User: The target is a cyclic nucleotide-binding domain-containing protein from Actinomycetota, possibly just one domain of it.

Target sequence: MDAERPAAFRAVCPFRLVADEDLAQLDRETTTTDVAAGTVLFAEGDPADGVSTVLEGSVEVLKQGRVLATLGPGSVLGELSLFVASGSRTATARASSPVRLVTWHAADVRGRLARQERLATAIVADTAFVLADRLDRRTQDVLTLLRAAGTRLSVADLEHFRGRAVG

Starting minibinder, 73 residues: MKFSDVVEEQLEKSDTLELYLEILIKLSSDKKLINFSKKVIKKIKELKKELKSYDADTINSIPDEDVTKFLSN

Modelled complex:
């Protein structure tokens, strides 16, 4: 048994709020997978039924062949499937390097949350807080563009101010 | 990327997170988790209000290229 695997879980979303006594259960109920560069993790239109955390490597998110984002270690993929019970993937996720992932089933976690299980509550809470922080940061950038449109500031002007360590 | 799609995505994610934070508040007995969740919900509602304050002309005035450049940094 790798003694560092339970500690590493506490370092990454969605497992940071999991109590020490629940780490053995978490280890049994998650799967770690290594995939090669170029592997398509899911494609636009696929059923949305799983959530993964990137432990190592990088993953590109694509829509209609265009790269929209590159995600590194600690990033969560497919997180909305935890919160929305239906739907299809709206983008393609592809490994752009060798990638190590931890995967968990969104429907299983939702069922456990409905039964008020402690592990599921911790997973859902950490995921929700990380997503809320990302939403806040992304929405502030969106609002910055909207505010600039009203003042006629250029994108270059905004990048200058942004690069001054407010990041 | 089309800016109107980005704005709509933020609104949809906001609604979804608000719902699940409300569920967490209902299900949890941890007062710190409850209080933090309420603060996050308040922030989410403020973000939605400001996003909704901009009209379609303003949203559509931002070129796709500028959206990509700024939001990819």
């Amino acid at each position: 048994m790798d003694a560092e695997r339970p500690a590493a879980f506490r370092a990454v979303c969605p497992f940071r709020l999991v109590a020490d006594e629940d780490l053995a259960q978490l280890d049994r109920e998650t799967t770690t997978t290594d995939v090669a560069a170029g592997t398509v993790l899911f494609a636009e239109g696929d059923p949305a039924d799983g959530v993964s955390t990137v432990l190592e490597g990088s993953v590109e998110v694509l829509k209609q062949g265009r790269v929209l984002a590159t995600l590194g270690p600690g990033s969560v993929l497919g997180e909305l499937s935890l919160f929305v019970a239906s739907g299809s993937r709206t983008a393609t996720a592809r490994a752009s390097s060798p990638v190590r992932l931890v995967t968990w089933h969104a429907a299983d976690v939702r069922g456990r949350l409905a039964r008020q299980e402690r592990l599921a509550t911790a997973i859902v809470a950490d995921t929700a807080f990380v997503l809320a922080d990302r939403l806040d940061r992304r929405t502030q950038d969106v609002l910055t563009l909207l505010r600039a449109a009203g003042t006629r500031l250029s994108v270059a002007d905004l990048e200058h101010f942004r690069g001054r360590a407010v990041g | 990327m089309k800016f109107s799609d980005v704005v709509e995505e933020q609104l949809e994610k906001s609604d979804t997170l608000e719902l699940y934070l409300e569920i967490l508040i209902k299900l949890s007995s941890d007062k710190k988790l409850i209080n933090f969740s309420k603060k996050v919900i308040k922030k989410i509602k403020e973000l939605k209000k400001e996003l909704k304050s901009y009209d379609a002309d303003t949203i559509n005035s931002i070129p796709d290229e500028d959206v990509t450049k700024f939001l990819s940094n």

What is the site like?

Model: It is mostly helical, with hydrophobic target residues such as Phe83, Phe129 and Leu145 among charged ones such as Glu79, Asp136 and Arg147. Strands contribute Val61 and Leu68. All structures and outcomes here are computed predictions, untested by experiment.

User: What does I23A do in the first round?

Model: Predicted affinity increases, so this variant becomes the reference, the best design so far, on which further substitutions are made. In the binder's first helix, Ile23 only grazes target Leu113, whereas Ala23 rests against target Phe83. Binder Tyr20 also gains a hydrogen bond to the backbone of target Val124, so the helix may settle differently.

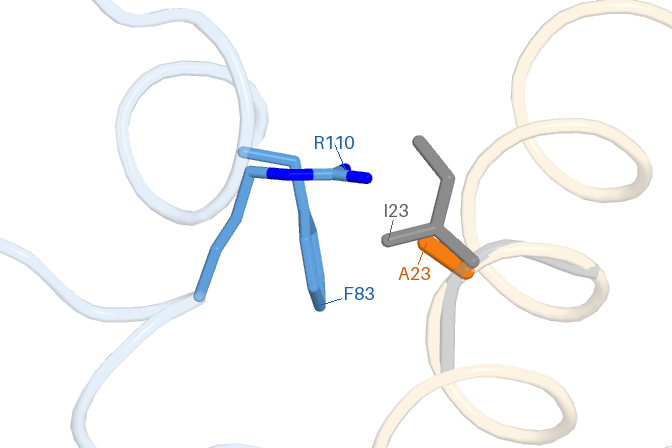
I23A near target Phe83 and Arg110, with the old side chain gray, the new one orange and target residues blue. These views use one predicted model apiece and draw its polar contacts as dashes; the text counts only contacts that most of the models share.

User: And E50N, in the second helix?

Model: It scores below the reference. Both side chains touch target Leu143, but neutral asparagine loses the salt bridge to target Arg147, which probably explains the cost.

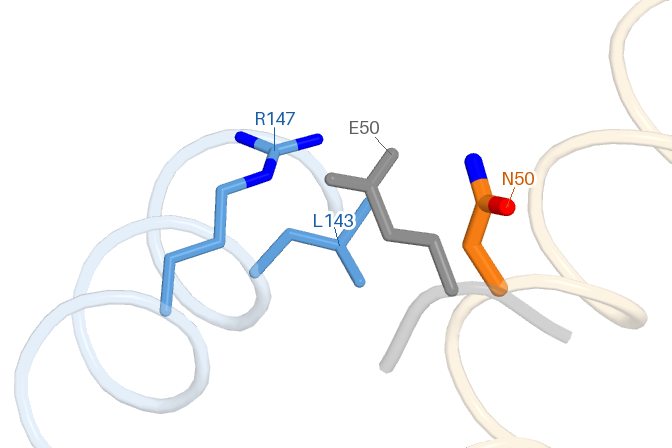
E50N beside target Leu143 and Arg147.

User: How does S14V fare?

Model: Predicted binding is reduced. Valine in the first helix meets target Leu135, which serine hardly reaches, but binder Ala23 and Leu24 lose contact with target Phe83. That loss may outweigh the local gain.

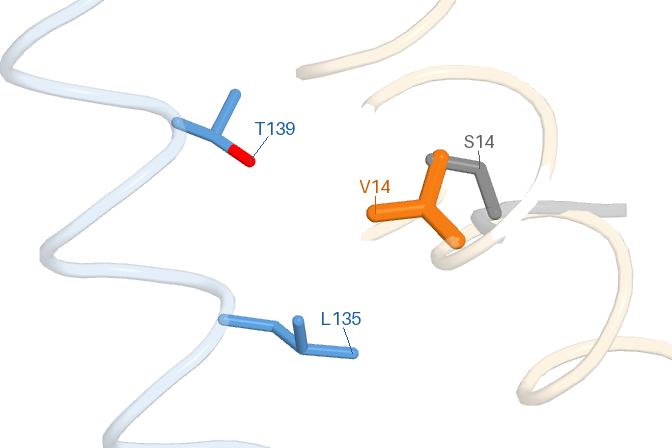
S14V near target Leu135 and Thr139.

User: What about E9Y?

Model: This substitution is predicted to be beneficial and is carried forward. Binder Glu9, in the first helix, has no stable partner, while Tyr9 lies against target Val61 and Leu68. An aromatic ring plausibly suits this hydrophobic strand surface better than a carboxylate.

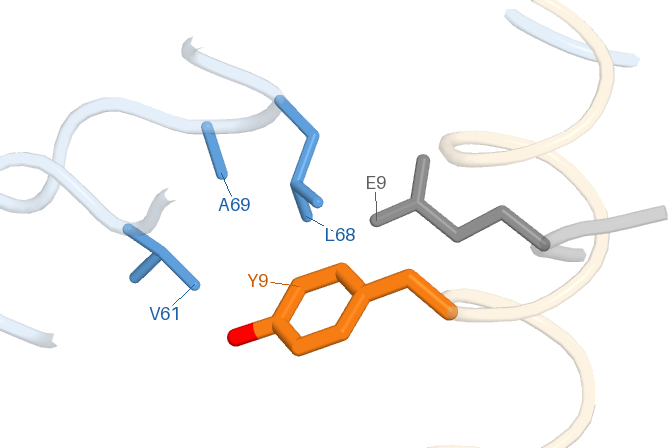
E9Y with target Val61, Leu68 and Ala69.

User: Does reversing a charge with K13E matter?

Model: Predicted binding is essentially unchanged, so binder Lys13 stays. Lysine forms a salt bridge with target Glu79. Glutamate sits near that like charge but pairs with target Arg134, perhaps offsetting the repulsion.

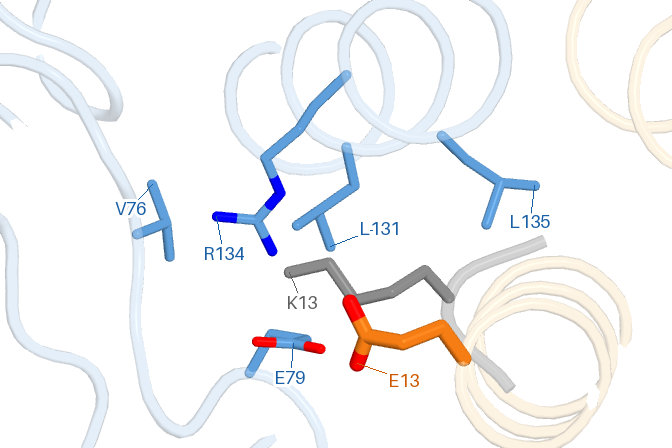
K13E near target Glu79 and Arg134.

User: What happens with Q10T?

Model: It is predicted to be neutral and is not kept. Binder Gln10 touches target Arg138 and hydrogen-bonds to target Thr139. The shorter threonine simply rests against Thr139, suggesting that the bond is dispensable.

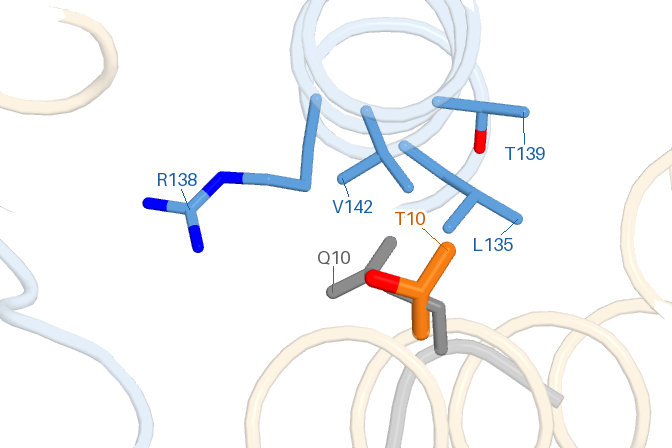
Q10T beside target Arg138 and Thr139.

User: And A23Y?

Model: It scores level with the reference, which retains alanine. Tyrosine keeps the contact with target Phe83 and adds target Leu113. Since a large ring fits, small size alone cannot explain alanine's advantage over isoleucine.

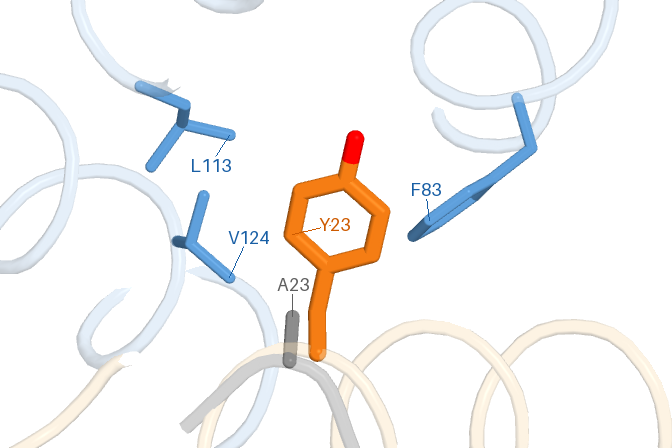
A23Y with target Phe83, Leu113 and Val124.

User: What do F36W and L47Q do together?

Model: Predicted affinity increases, and both second-helix substitutions join the reference. Binder Phe36 touches target Phe129, while the broader Trp36 also covers target Ala128 and Ala132. Binder Gln47 keeps leucine's contact with target Thr139, and its amide adds a hydrogen bond to target Asp136. Either or both could be responsible.

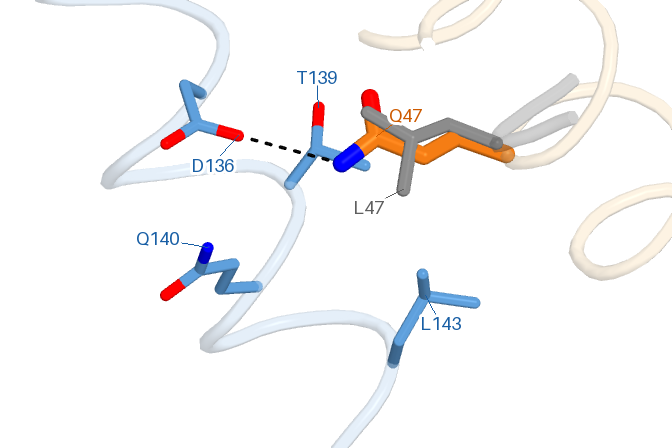
L47Q near target Asp136 and Thr139.

User: How about Y9N?

Model: This variant is less likely to bind, by the model. Small, polar asparagine gives up the ring's contacts with target Val61 and Leu68. Like glutamate before it, it finds no lasting partner, supporting the value of covering that patch.

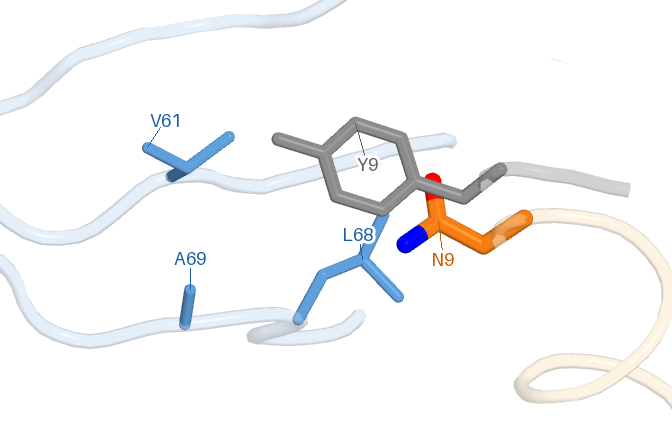
Y9N with target Val61, Leu68 and Ala69.

User: What comes of pairing Y20F with F70D?

Model: The pair is predicted to be deleterious. Lacking the hydroxyl, binder Phe20 loses the hydrogen bond to the backbone of target Glu79, though it still meets target Leu82 and Phe83. In the fourth helix, binder Asp70 keeps target Leu145 but loses the ring's contacts with target Asp141 and Thr144. Either loss could matter.

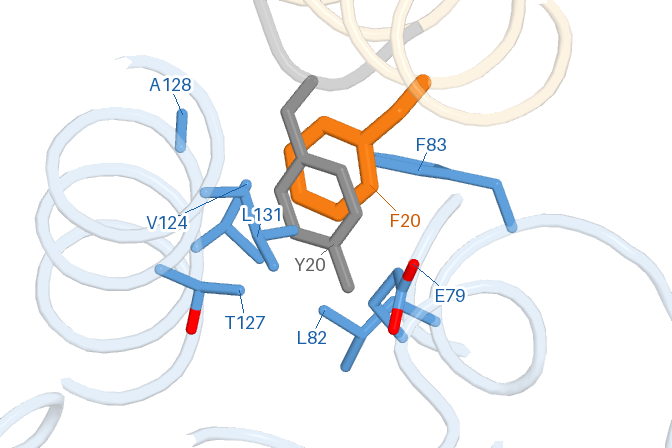
Y20F among target Glu79, Leu82, Phe83 and Val124.

User: And F70Y alone?

Model: Predicted affinity holds about steady, and phenylalanine stays. Tyrosine retains target Asp141 and Leu145 and reaches target Val155, Leu158 and Arg162, with a backbone hydrogen bond to the arginine. These added contacts bring no evident benefit.

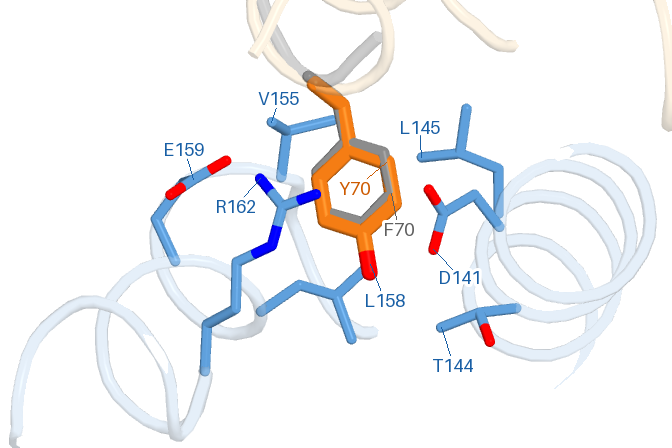
F70Y near target Asp141, Leu145, Leu158 and Arg162.

User: What about V6F with L17R?

Model: Predicted affinity decreases sharply. In the first helix, binder Phe6 leans on target Arg138 and Val142, which valine only brushes. Binder Leu17 nestles among target Ala128, Leu131, Ala132 and Leu135, while Arg17 loses both alanines and forms a salt bridge with target Glu79. Putting a charge in that hydrophobic patch is a likely cause, though this round does not isolate it.

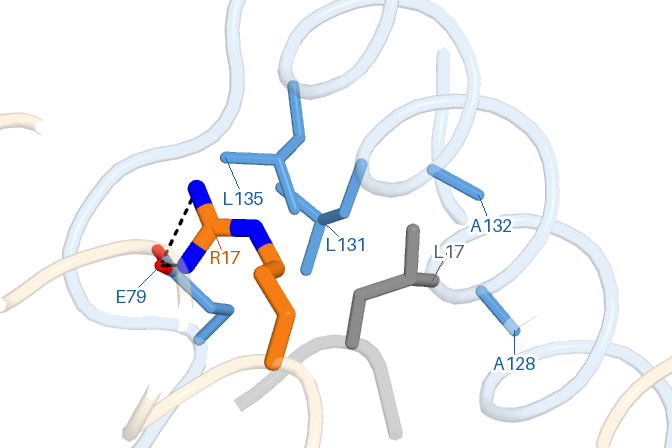
L17R among target Glu79, Ala128, Leu131, Ala132 and Leu135.

User: How does Q10T do alongside Q47Y?

Model: The combination scores about the same as the reference and is set aside. The hydrogen bonds from binder Gln10 to target Thr139 and from binder Gln47 to target Asp136 disappear. The new tyrosine lies across target Thr139, Val142 and Leu143, which may compensate.

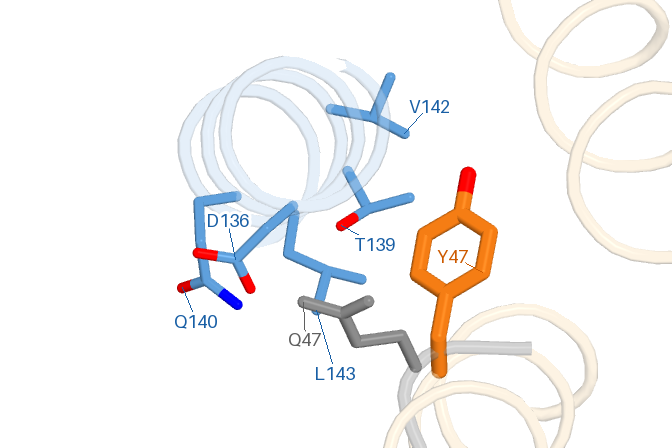
Q47Y with target Asp136, Thr139, Val142 and Leu143.

User: And Q10R with L71A?

Model: Together they reduce predicted binding. Binder Arg10 touches target Arg138 and Val142 but lacks the bond to target Thr139. In the fourth helix, binder Leu71 contacts target Arg138, Asp141 and Val142, whereas Ala71 meets target Val67 and makes a backbone hydrogen bond with target Thr70. Neighboring positive charges or lost leucine packing could each contribute.

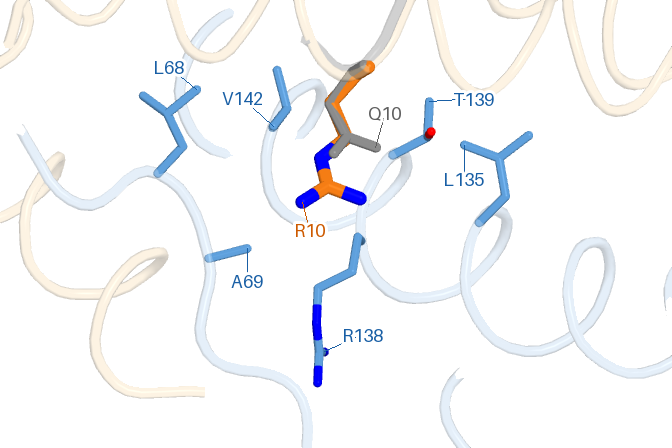
Q10R near target Arg138, Thr139 and Val142.

User: What does T58V do in the third helix?

Model: It is predicted to be neutral, so threonine remains. The two side chains have similar shapes and both touch target Ala149, suggesting that the hydroxyl matters little.

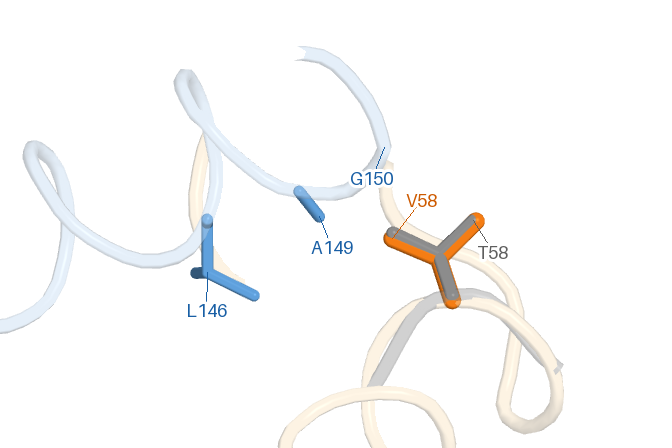
T58V beside target Leu146, Ala149 and Gly150.

User: What if Q10T is combined with W36F?

Model: Predicted binding is about unchanged, and the reference stands. Binder Thr10 touches target Thr139 without the hydrogen bond, and binder Phe36 keeps only target Phe129. Binder Gln47 also loses its bond to target Asp136. Neither tryptophan nor that bond appears essential, so the contacts leave the earlier joint gain unexplained.

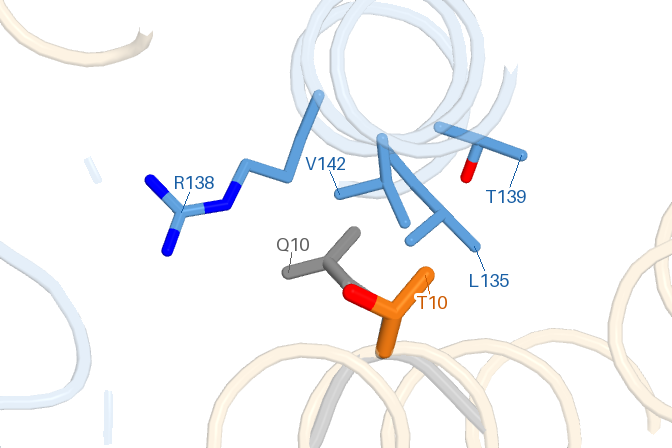
Q10T with target Leu135, Arg138, Thr139 and Val142.

User: How does E12D fare?

Model: It scores on a par with the reference and is not adopted. Binder Glu12, in the first helix, forms a salt bridge with target Lys63, which the shorter aspartate scarcely reaches. That pairing seems to contribute little.

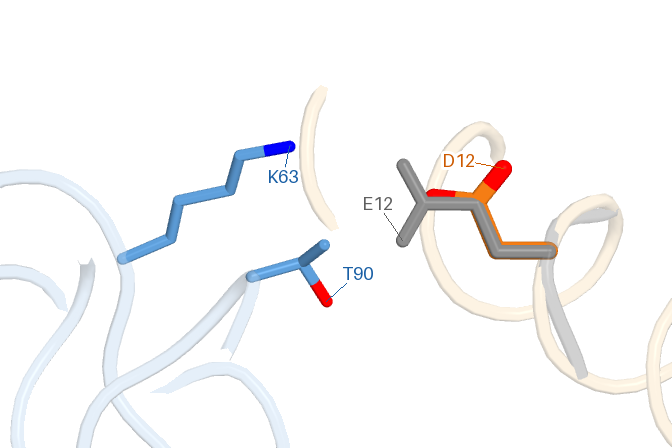
E12D near target Lys63 and Thr90.

User: Which design is best overall?

Model: The one carrying E9Y, I23A, F36W and L47Q. It scores far above the start, and its interface is predicted with confidence.

Its sequence: MKFSDVVEYQLEKSDTLELYLEALIKLSSDKKLINWSKKVIKKIKEQKKELKSYDADTINSIPDEDVTKFLSN

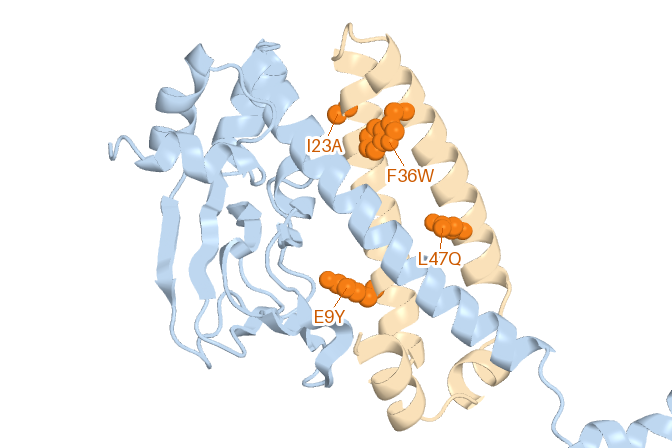
The final complex, with the target pale blue, the binder pale orange and side chains that differ from the start as orange spheres.

User: What does this target want from a binder?

Model: The predictions favor hydrophobic coverage with selected polar contacts. The clearest preferences are binder Tyr9 over target Val61 and Leu68, binder Glu50 paired with target Arg147, and alanine or tyrosine rather than isoleucine at binder position 23, beside target Phe83.

Paired substitutions give less certain support for the binder's nonpolar Leu17 and Leu71, its hydrogen-bonding Tyr20 and an aromatic ring at position 70. Binder Trp36 and Gln47 are favored together, though each appears replaceable.

Binder positions 10, 12, 13 and 58 tolerate the single substitutions tried. The predictions disfavor glutamate or asparagine at 9, valine at 14 and asparagine at 50, and more tentatively, charged side chains at 17 and 70.